A nanobody against a DUF1573 domain-containing protein from Phocaeicola

How does a protein grip a surface that is part oily and part charged? At this site on a DUF1573 domain-containing protein from Phocaeicola, strands bearing aromatic and aliphatic side chains lie beside loops rich in polar groups. A binder has to cover the first while replacing the hydrogen bonds to water that it strips from the second. Every structure here, and every gain, loss or tie, is estimated by computation rather than measured.

The target sequence is: MKTGWQQIVLYLIVLTSYGCLSNEDKCIRQLVQETGICLPNASDSCFLIIIPGNGCGSCIQGAMDHIREATDTVYVFMCDTEKDFFLLSGGKKSTDFNNLYLDKDKVSARLKMVTTFPMVYFLKDGKYVERWPYQRPSAESRKRMSTLTADKQYIDWGSFRQAEIQEEKVILTNIGTDTLYISAIESSCECTTVQWVDSPVTPGECTTLTIHFRAEEKGEFERFIHVHCNVPESPIEISVKGKVQ

Our starting nanobody is: QVQLQESGGGLVQAGGSLRLSCAASGHTISNYIMGWFRQAPGKEREFVGAISSDGGSTSYADSVKDRFTISRDNAKNTVYLEMNNLKPEDTAVYYCAAGQDFFGRLRLLEYASYWGQGTQVTVSS

Here is the predicted structure of the unmutated complex.
Amino acid sequence: MKTGWQQIVLYLIVLTSYGCLSNEDKCIRQLVQETGICLPNASDSCFLIIIPGNGCGSCIQGAMDHIREATDTVYVFMCDTEKDFFLLSGGKKSTDFNNLYLDKDKVSARLKMVTTFPMVYFLKDGKYVERWPYQRPSAESRKRMSTLTADKQYIDWGSFRQAEIQEEKVILTNIGTDTLYISAIESSCECTTVQWVDSPVTPGECTTLTIHFRAEEKGEFERFIHVHCNVPESPIEISVKGKVQ
Amino acid sequence: QVQLQESGGGLVQAGGSLRLSCAASGHTISNYIMGWFRQAPGKEREFVGAISSDGGSTSYADSVKDRFTISRDNAKNTVYLEMNNLKPEDTAVYYCAAGQDFFGRLRLLEYASYWGQGTQVTVSS
Repeated sequence: MKTGWQQIVLYLIVLTSYGCLSNEDKCIRQLVQETGICLPNASDSCFLIIIPGNGCGSCIQGAMDHIREATDTVYVFMCDTEKDFFLLSGGKKSTDFNNLYLDKDKVSARLKMVTTFPMVYFLKDGKYVERWPYQRPSAESRKRMSTLTADKQYIDWGSFRQAEIQEEKVILTNIGTDTLYISAIESSCECTTVQWVDSPVTPGECTTLTIHFRAEEKGEFERFIHVHCNVPESPIEISVKGKVQ
Repeated sequence: QVQLQESGGGLVQAGGSLRLSCAASGHTISNYIMGWFRQAPGKEREFVGAISSDGGSTSYADSVKDRFTISRDNAKNTVYLEMNNLKPEDTAVYYCAAGQDFFGRLRLLEYASYWGQGTQVTVSS
């Protein structure tokens, strides 16, 4: 039986996801405009892979190993120098790939397309469809679906000084009949980190996400955390906002 | 660019067997998820089965589970569909598809970039 809190969380999740779809098309369009990358023609499937320079080391290496000539795939690697690509790719030259762009100006980061995981964006007919982290799914994440509830998904810290580090705990409760597995948690920037325990959550049990925010600049902000898990609503989005003084 | 060509279709009696082949050219399929879809007249194209790039994972539609087997031979750049105990409901054009392999996520075959022209399978009662 759902409570009023669970219904509120479901409505907010749906509304947030609806808005994010519009934002991804705008970000991809601007990325293309600013970098000059050539995406495959609009009638075809297109995979756009955004690779961070730092984060999940094994995930980044997996995405580096995936880099190959392909007509349906474009790679954007955020880096400082071409030497970064040479070192991480195990001695490959970026000029050997017509579908690879070295994002030395950090355009993808400014557009909030970079997370701590490489991200795969799928486009069909020139339009964004969905995205997922380039990460090995756990064997348990391919199993039965469960259901969860969060005690909060929208966090407003109000105004605070730049030196003040914000911390927030979010409690996820398994309200389903099958074990809950969290396969990944991604954030929109390095300024927002999440500590969590990578262990199964049995029915009726809960797990705690600890969110830390360290401001790097003054002004209003909004950041997003996505929790990938074996529930139909995955990824679960948690938004944090405030104003740094 | 991967080019895919199906073969092995034809007319068969109900309860019979067929083996479809999908030969790839242009690029090796060793890095792709491969699989099969089918489309009966007047119906939408439906998923039949998929196999990961290394052959370690397979997935099948419930309607063909335990009757159909997908296999691949990366050295021959070919994927196969062994169809047993065929039923009139299996009558369709069968399409081979190749999609990007992101850690064996077989559902991504629905986003496949490369498709064959199809081969007709007709199962008479």

Residues are numbered sequentially along each chain, with no antibody numbering scheme. Each variant is compared with the parent sequence, meaning the best design so far, and every substitution is in the binder's CDR3 loop unless noted.

1. Carrying F102→H, the nanobody is probably a far weaker binder than the parent sequence. F102 nestles among the target's F47, I49, H66, V120, W132 and Y134, a largely hydrophobic group. Histidine is smaller and more polar, and presumably pays to shed water without filling the space as well. The variant cannot be placed reliably, so that reading rests on the parent's structure.

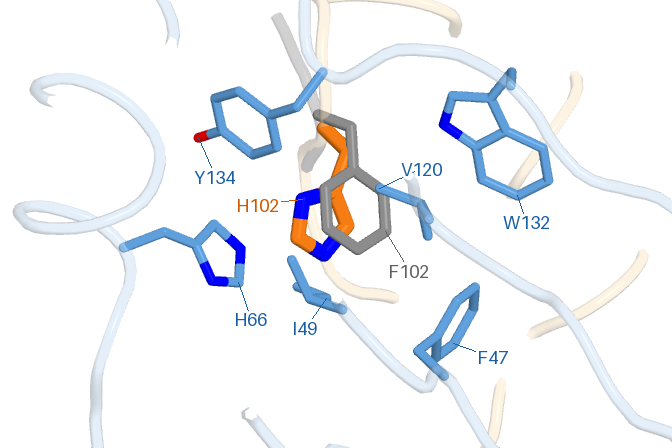
F102→H laid onto the earlier pose, with the old side chain gray, the new one orange, and target residues including F47, W132 and Y134 blue. Only one of the repeated predictions is pictured each time, with dashes for its possible hydrogen bonds; the text follows the consensus of the predictions, so the two can differ.

2. In the L108→M variant, predicted recognition of the target is poorer than in the parent sequence. Leucine rests against the target's W132, while methionine yields no dependable model of the complex. Both are hydrophobic, so the cost may come from trading a compact branch for a longer, more flexible chain.

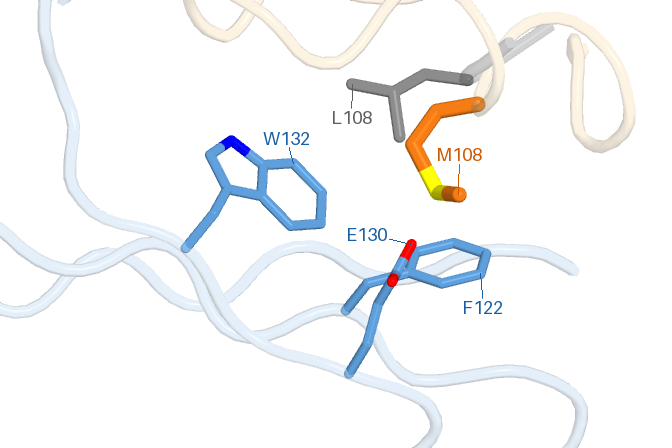
L108→M with the target's F122, E130 and W132.

3. Variant L108→I behaves, by prediction, as a severely compromised binder. Again the complex is too uncertain to show what becomes of the contact with the target's W132. Isoleucine has the same atoms as leucine but branches nearer the backbone. Together with methionine, it suggests that shape matters here beyond simple greasiness.

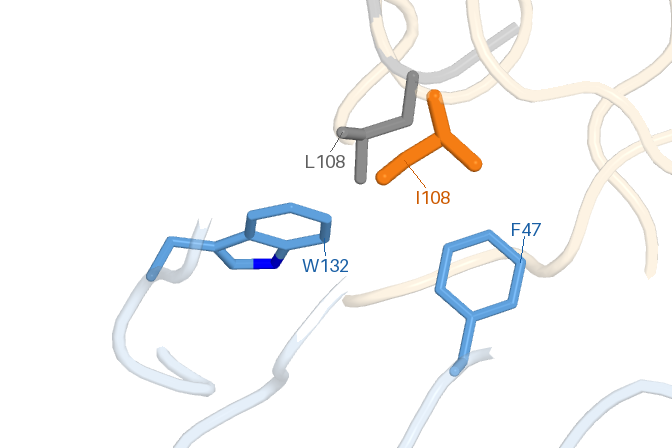
L108→I with the target's F47 and W132.

4. If the binder takes on S113→G, its engagement with the target will likely be greatly impaired. Serine lies against the target's D72 and forms a hydrogen bond with it, whereas the glycine variant has no trustworthy pose. Losing the hydroxyl and loosening the backbone could both contribute.

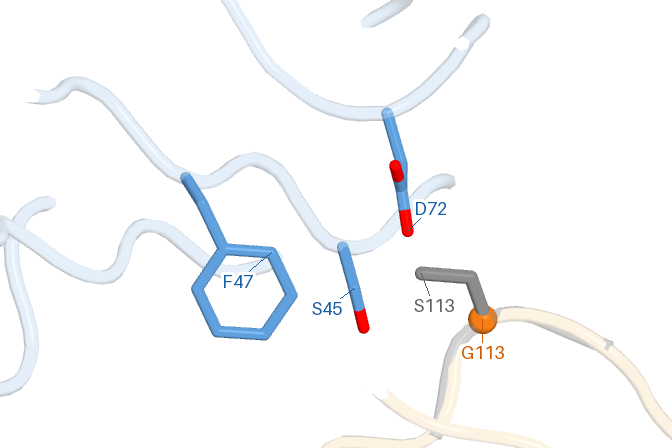
S113→G laid onto the earlier pose, with the target's S45, F47 and D72.

5. With R107→G, we probably have a weaker binder than the parent sequence. Arginine forms a salt bridge with the target's E130, and glycine makes no lasting contact at all. The simplest inference is that the charge pair helps, although added loop flexibility may also play a part.

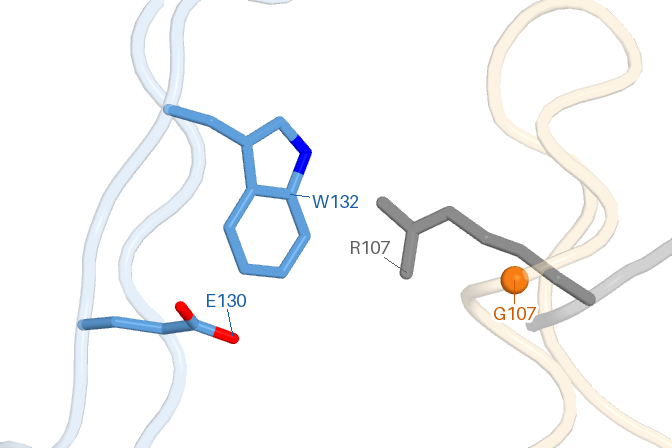
R107→G with the target's E130 and W132.

6. In the N31→D variant, a change in CDR1, recognition is expected to be poorer than in the parent sequence. Asparagine touches the target's R68, so a negative charge might seem a natural fit. Yet the aspartate variant finds no convincing placement, and the contacts do not explain why.

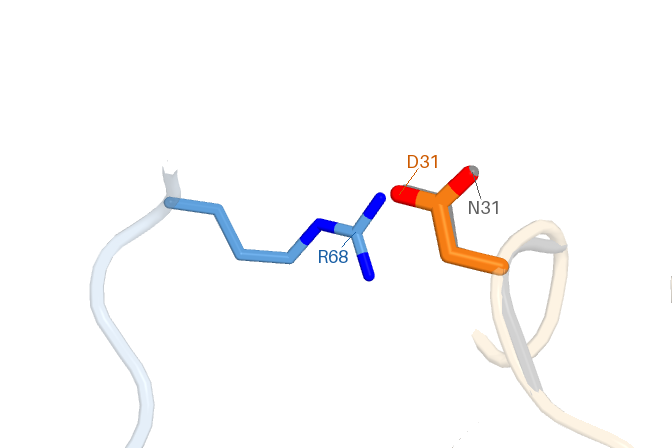
N31→D laid onto the earlier pose, with the target's R68.

7. Variant S113→W is modelled as a badly compromised binder. A large ring system replaces the small hydroxyl that bonds to the target's D72, and no reliable pose emerges. With glycine also faring poorly, we can infer that this position favors a small polar side chain.

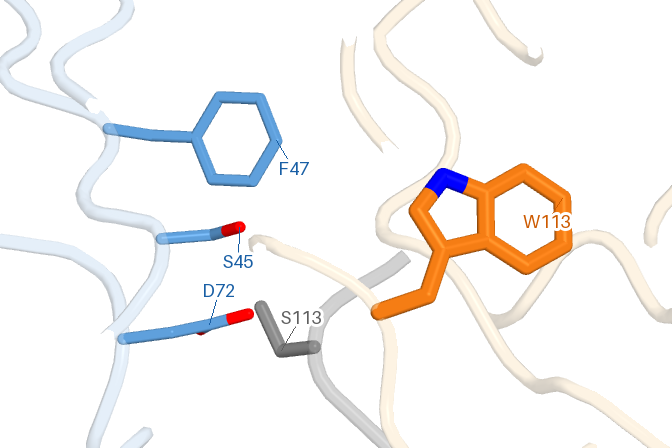
S113→W laid onto the earlier pose, with the target's S45, F47 and D72.

8. If the binder takes on R105→W, its engagement will likely be greatly enhanced. Arginine lies against the target's W132 and P137. Tryptophan instead meets P232, adding a hydrogen bond between the two backbones, and the binder shifts on the target. The binder's Y32 now touches and bonds to the target's D72, and D101 takes over from Q100 in bonding to the target's H66. Meanwhile, the binder's F103 leaves the target's Y134 and Q135. A flat aromatic face suits a proline ring, but the benefit may lie in the whole rearrangement. R105→W enters the parent sequence.

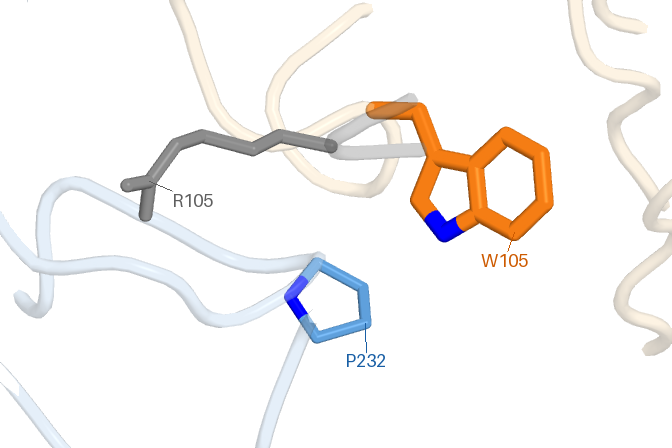
R105→W, with the old binder laid onto the new pose, beside the target's P232.

9. Carrying F103→M, the nanobody probably binds about as well as the parent sequence, which now includes W105. Phenylalanine touches the target's F47, and methionine reaches both F47 and W132, while the binder's W105 loses its contacts with the target's P232. Either hydrophobic side chain seems to serve, and the parent keeps F103.

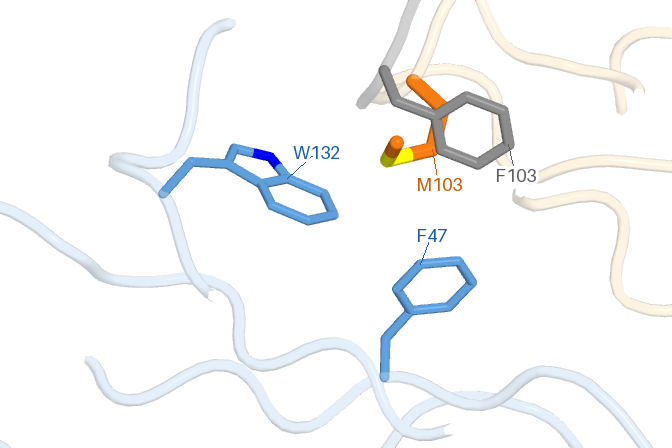
F103→M, with the old binder laid onto the new pose, near the target's F47 and W132.

10. In the R107→E variant, computed recognition is far poorer than in the parent sequence. In the current pose, arginine runs along the target's E233, S234 and P235 and bonds to the P235 backbone. The glutamate variant cannot be positioned with any certainty. It is shorter, cannot donate that hydrogen bond and brings negative charge to an acidic neighborhood. As with glycine, arginine's reach and charge are plausibly missed.

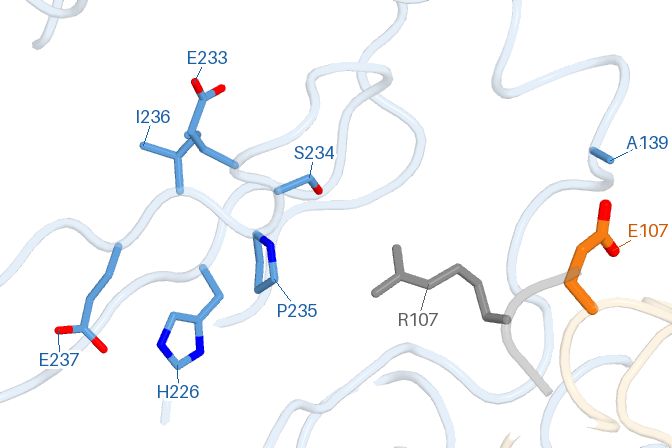
R107→E with target residues including E233, S234, P235 and E237.

11. Variant A112→N behaves in the model as a heavily compromised binder. Both residues bond to the target's S45 through their backbone, so the local contact does not account for the result. The binder shifts, however: its F103 gains the target's W132, and its W105 parts from P232. Perhaps the larger, polar side chain disturbs how the loop sits.

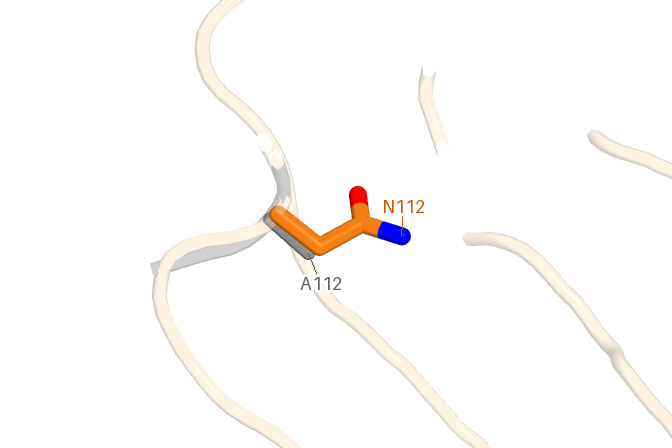
A112→N, with no target residue near enough to be drawn.

12. If the binder takes on W105→G, its engagement will likely be sharply impaired. Both the contact and the backbone hydrogen bond with the target's P232 disappear, and glycine finds no steady partner. In the shifted pose, the binder's Y32 releases the target's D72, while Q1 picks up the target's T71, and F103 and L108 pick up W132. Since arginine and glycine both trail tryptophan, its broad ring may help establish the favorable arrangement.

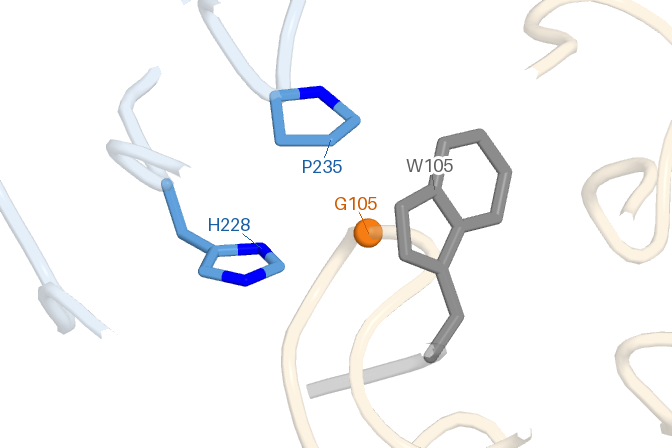
W105→G, with the old binder laid onto the new pose, near the target's H228 and P235.

13. With Y114→N, the nanobody is probably a much weaker binder than the parent sequence. Tyrosine bonds to the target's T71 and to the backbone of D72, and also leans on D72. Asparagine keeps no persistent contact, the pose moves, and the binder's W105 loses the target's P232. Asparagine can form hydrogen bonds, but apparently lacks the reach or surface needed here.

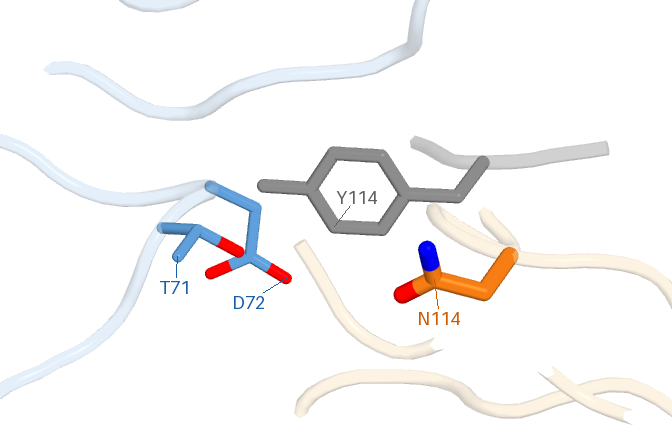
Y114→N with the target's T71 and D72.

14. In the E110→I variant, predicted recognition is far poorer than in the parent sequence. Glutamate sits near the target's E130, an apparent repulsion that isoleucine removes without making a stable contact of its own. The binder moves, losing the links from its Y32 to the target's D72 and from its D101 to H66, while its L108 gains the target's W132. Glutamate may support the loop's shape, so an awkward-looking charge is not necessarily dispensable.

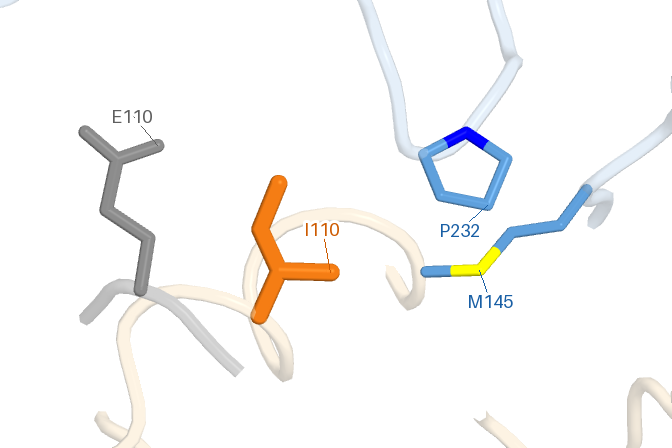
E110→I, with the old binder laid onto the new pose, near the target's M145 and P232.

15. Variant Y114→W is predicted to behave as an improved binder. Tyrosine's hydrogen bonds to the target's T71 and D72 give way to a larger ring lying against S43 and D72. The binder's H27, in CDR1, now touches the target's T71 and bonds to its backbone, and S113 gains a backbone-to-backbone bond with the target's D44. The binder's W105 loses the target's P232, so that contact appears optional. Set beside asparagine, this suggests that aromatic surface matters more here than tyrosine's hydroxyl. Y114→W joins the parent sequence.

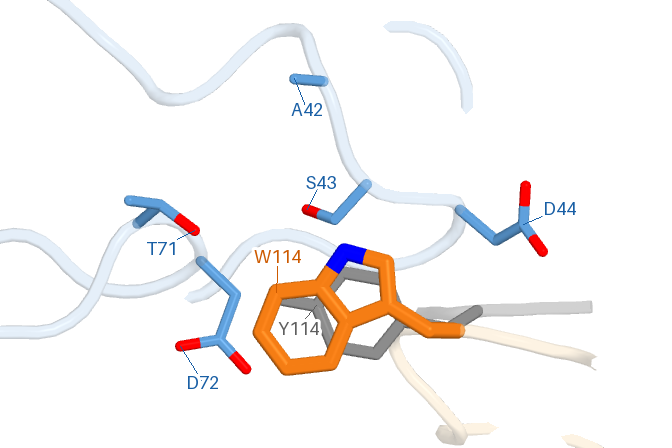
Y114→W with the target's A42, S43, D44, T71 and D72.

16. If the binder takes on S113→L, its engagement will likely be strongly impaired. Leucine touches the target's S45, F47 and D72, but gives up serine's hydrogen bonds to D72 and the D44 backbone. The binder's H27 and Y111 also lose their bonds to the target's T71 and S45, and Q100 no longer rests against D72. As with glycine and tryptophan, the likely lesson is that a small hydroxyl-bearing residue best fits this polar network.

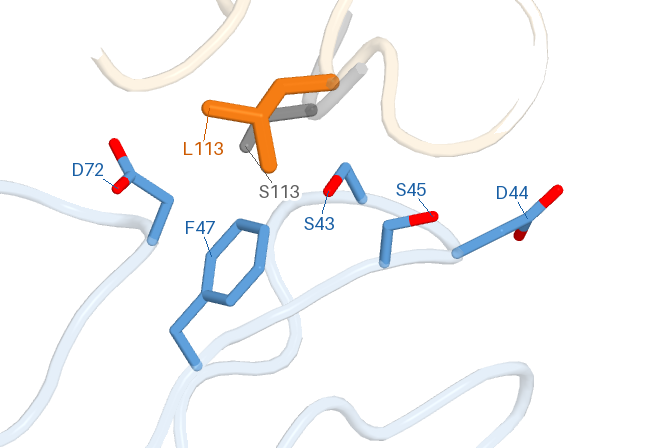
S113→L with the target's S43, D44, S45, F47 and D72.

The best design overall carries R105→W/Y114→W. It is predicted to bind far better than the starting nanobody, and its interface is modelled with confidence.

Its sequence is: QVQLQESGGGLVQAGGSLRLSCAASGHTISNYIMGWFRQAPGKEREFVGAISSDGGSTSYADSVKDRFTISRDNAKNTVYLEMNNLKPEDTAVYYCAAGQDFFGWLRLLEYASWWGQGTQVTVSS

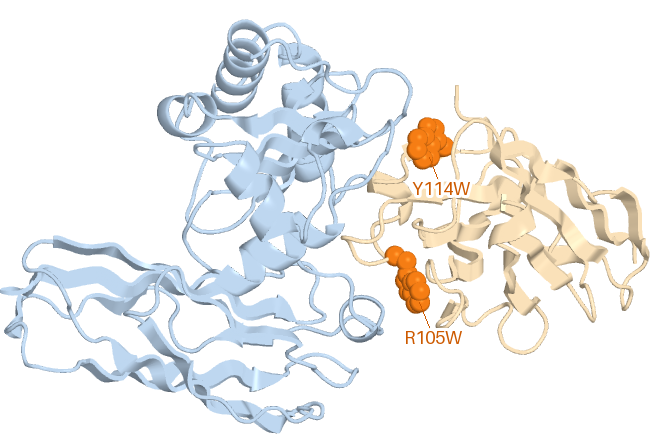
The final complex, with the target pale blue, the binder pale orange and the side chains that differ from the start as orange spheres.

So what does this target want? The predictions favor a hydrophobic center, with the binder's F102 set among the target's F47, I49, V120, W132 and Y134, and either phenylalanine or methionine at binder position 103. The binder's Y111, never varied, covers the target's F122 and W132 and bonds to E130. Tryptophan is favored at binder positions 105 and 114, which finally rest against the target's R142 and against S43 and D72, respectively.

Around that center, the predictions favor precise polar partners. The binder's Y32, Q100 and S113 all bond to the target's D72, while D101 and R107 form salt bridges with the target's R68 and E130. On the binder, they argue against histidine at 102, aspartate at 31, glycine or glutamate at 107, and either removing or enlarging the serine side chain at 113. They also favor retaining L108, the small A112 and the acidic E110, whose value is hard to see from their final contacts alone.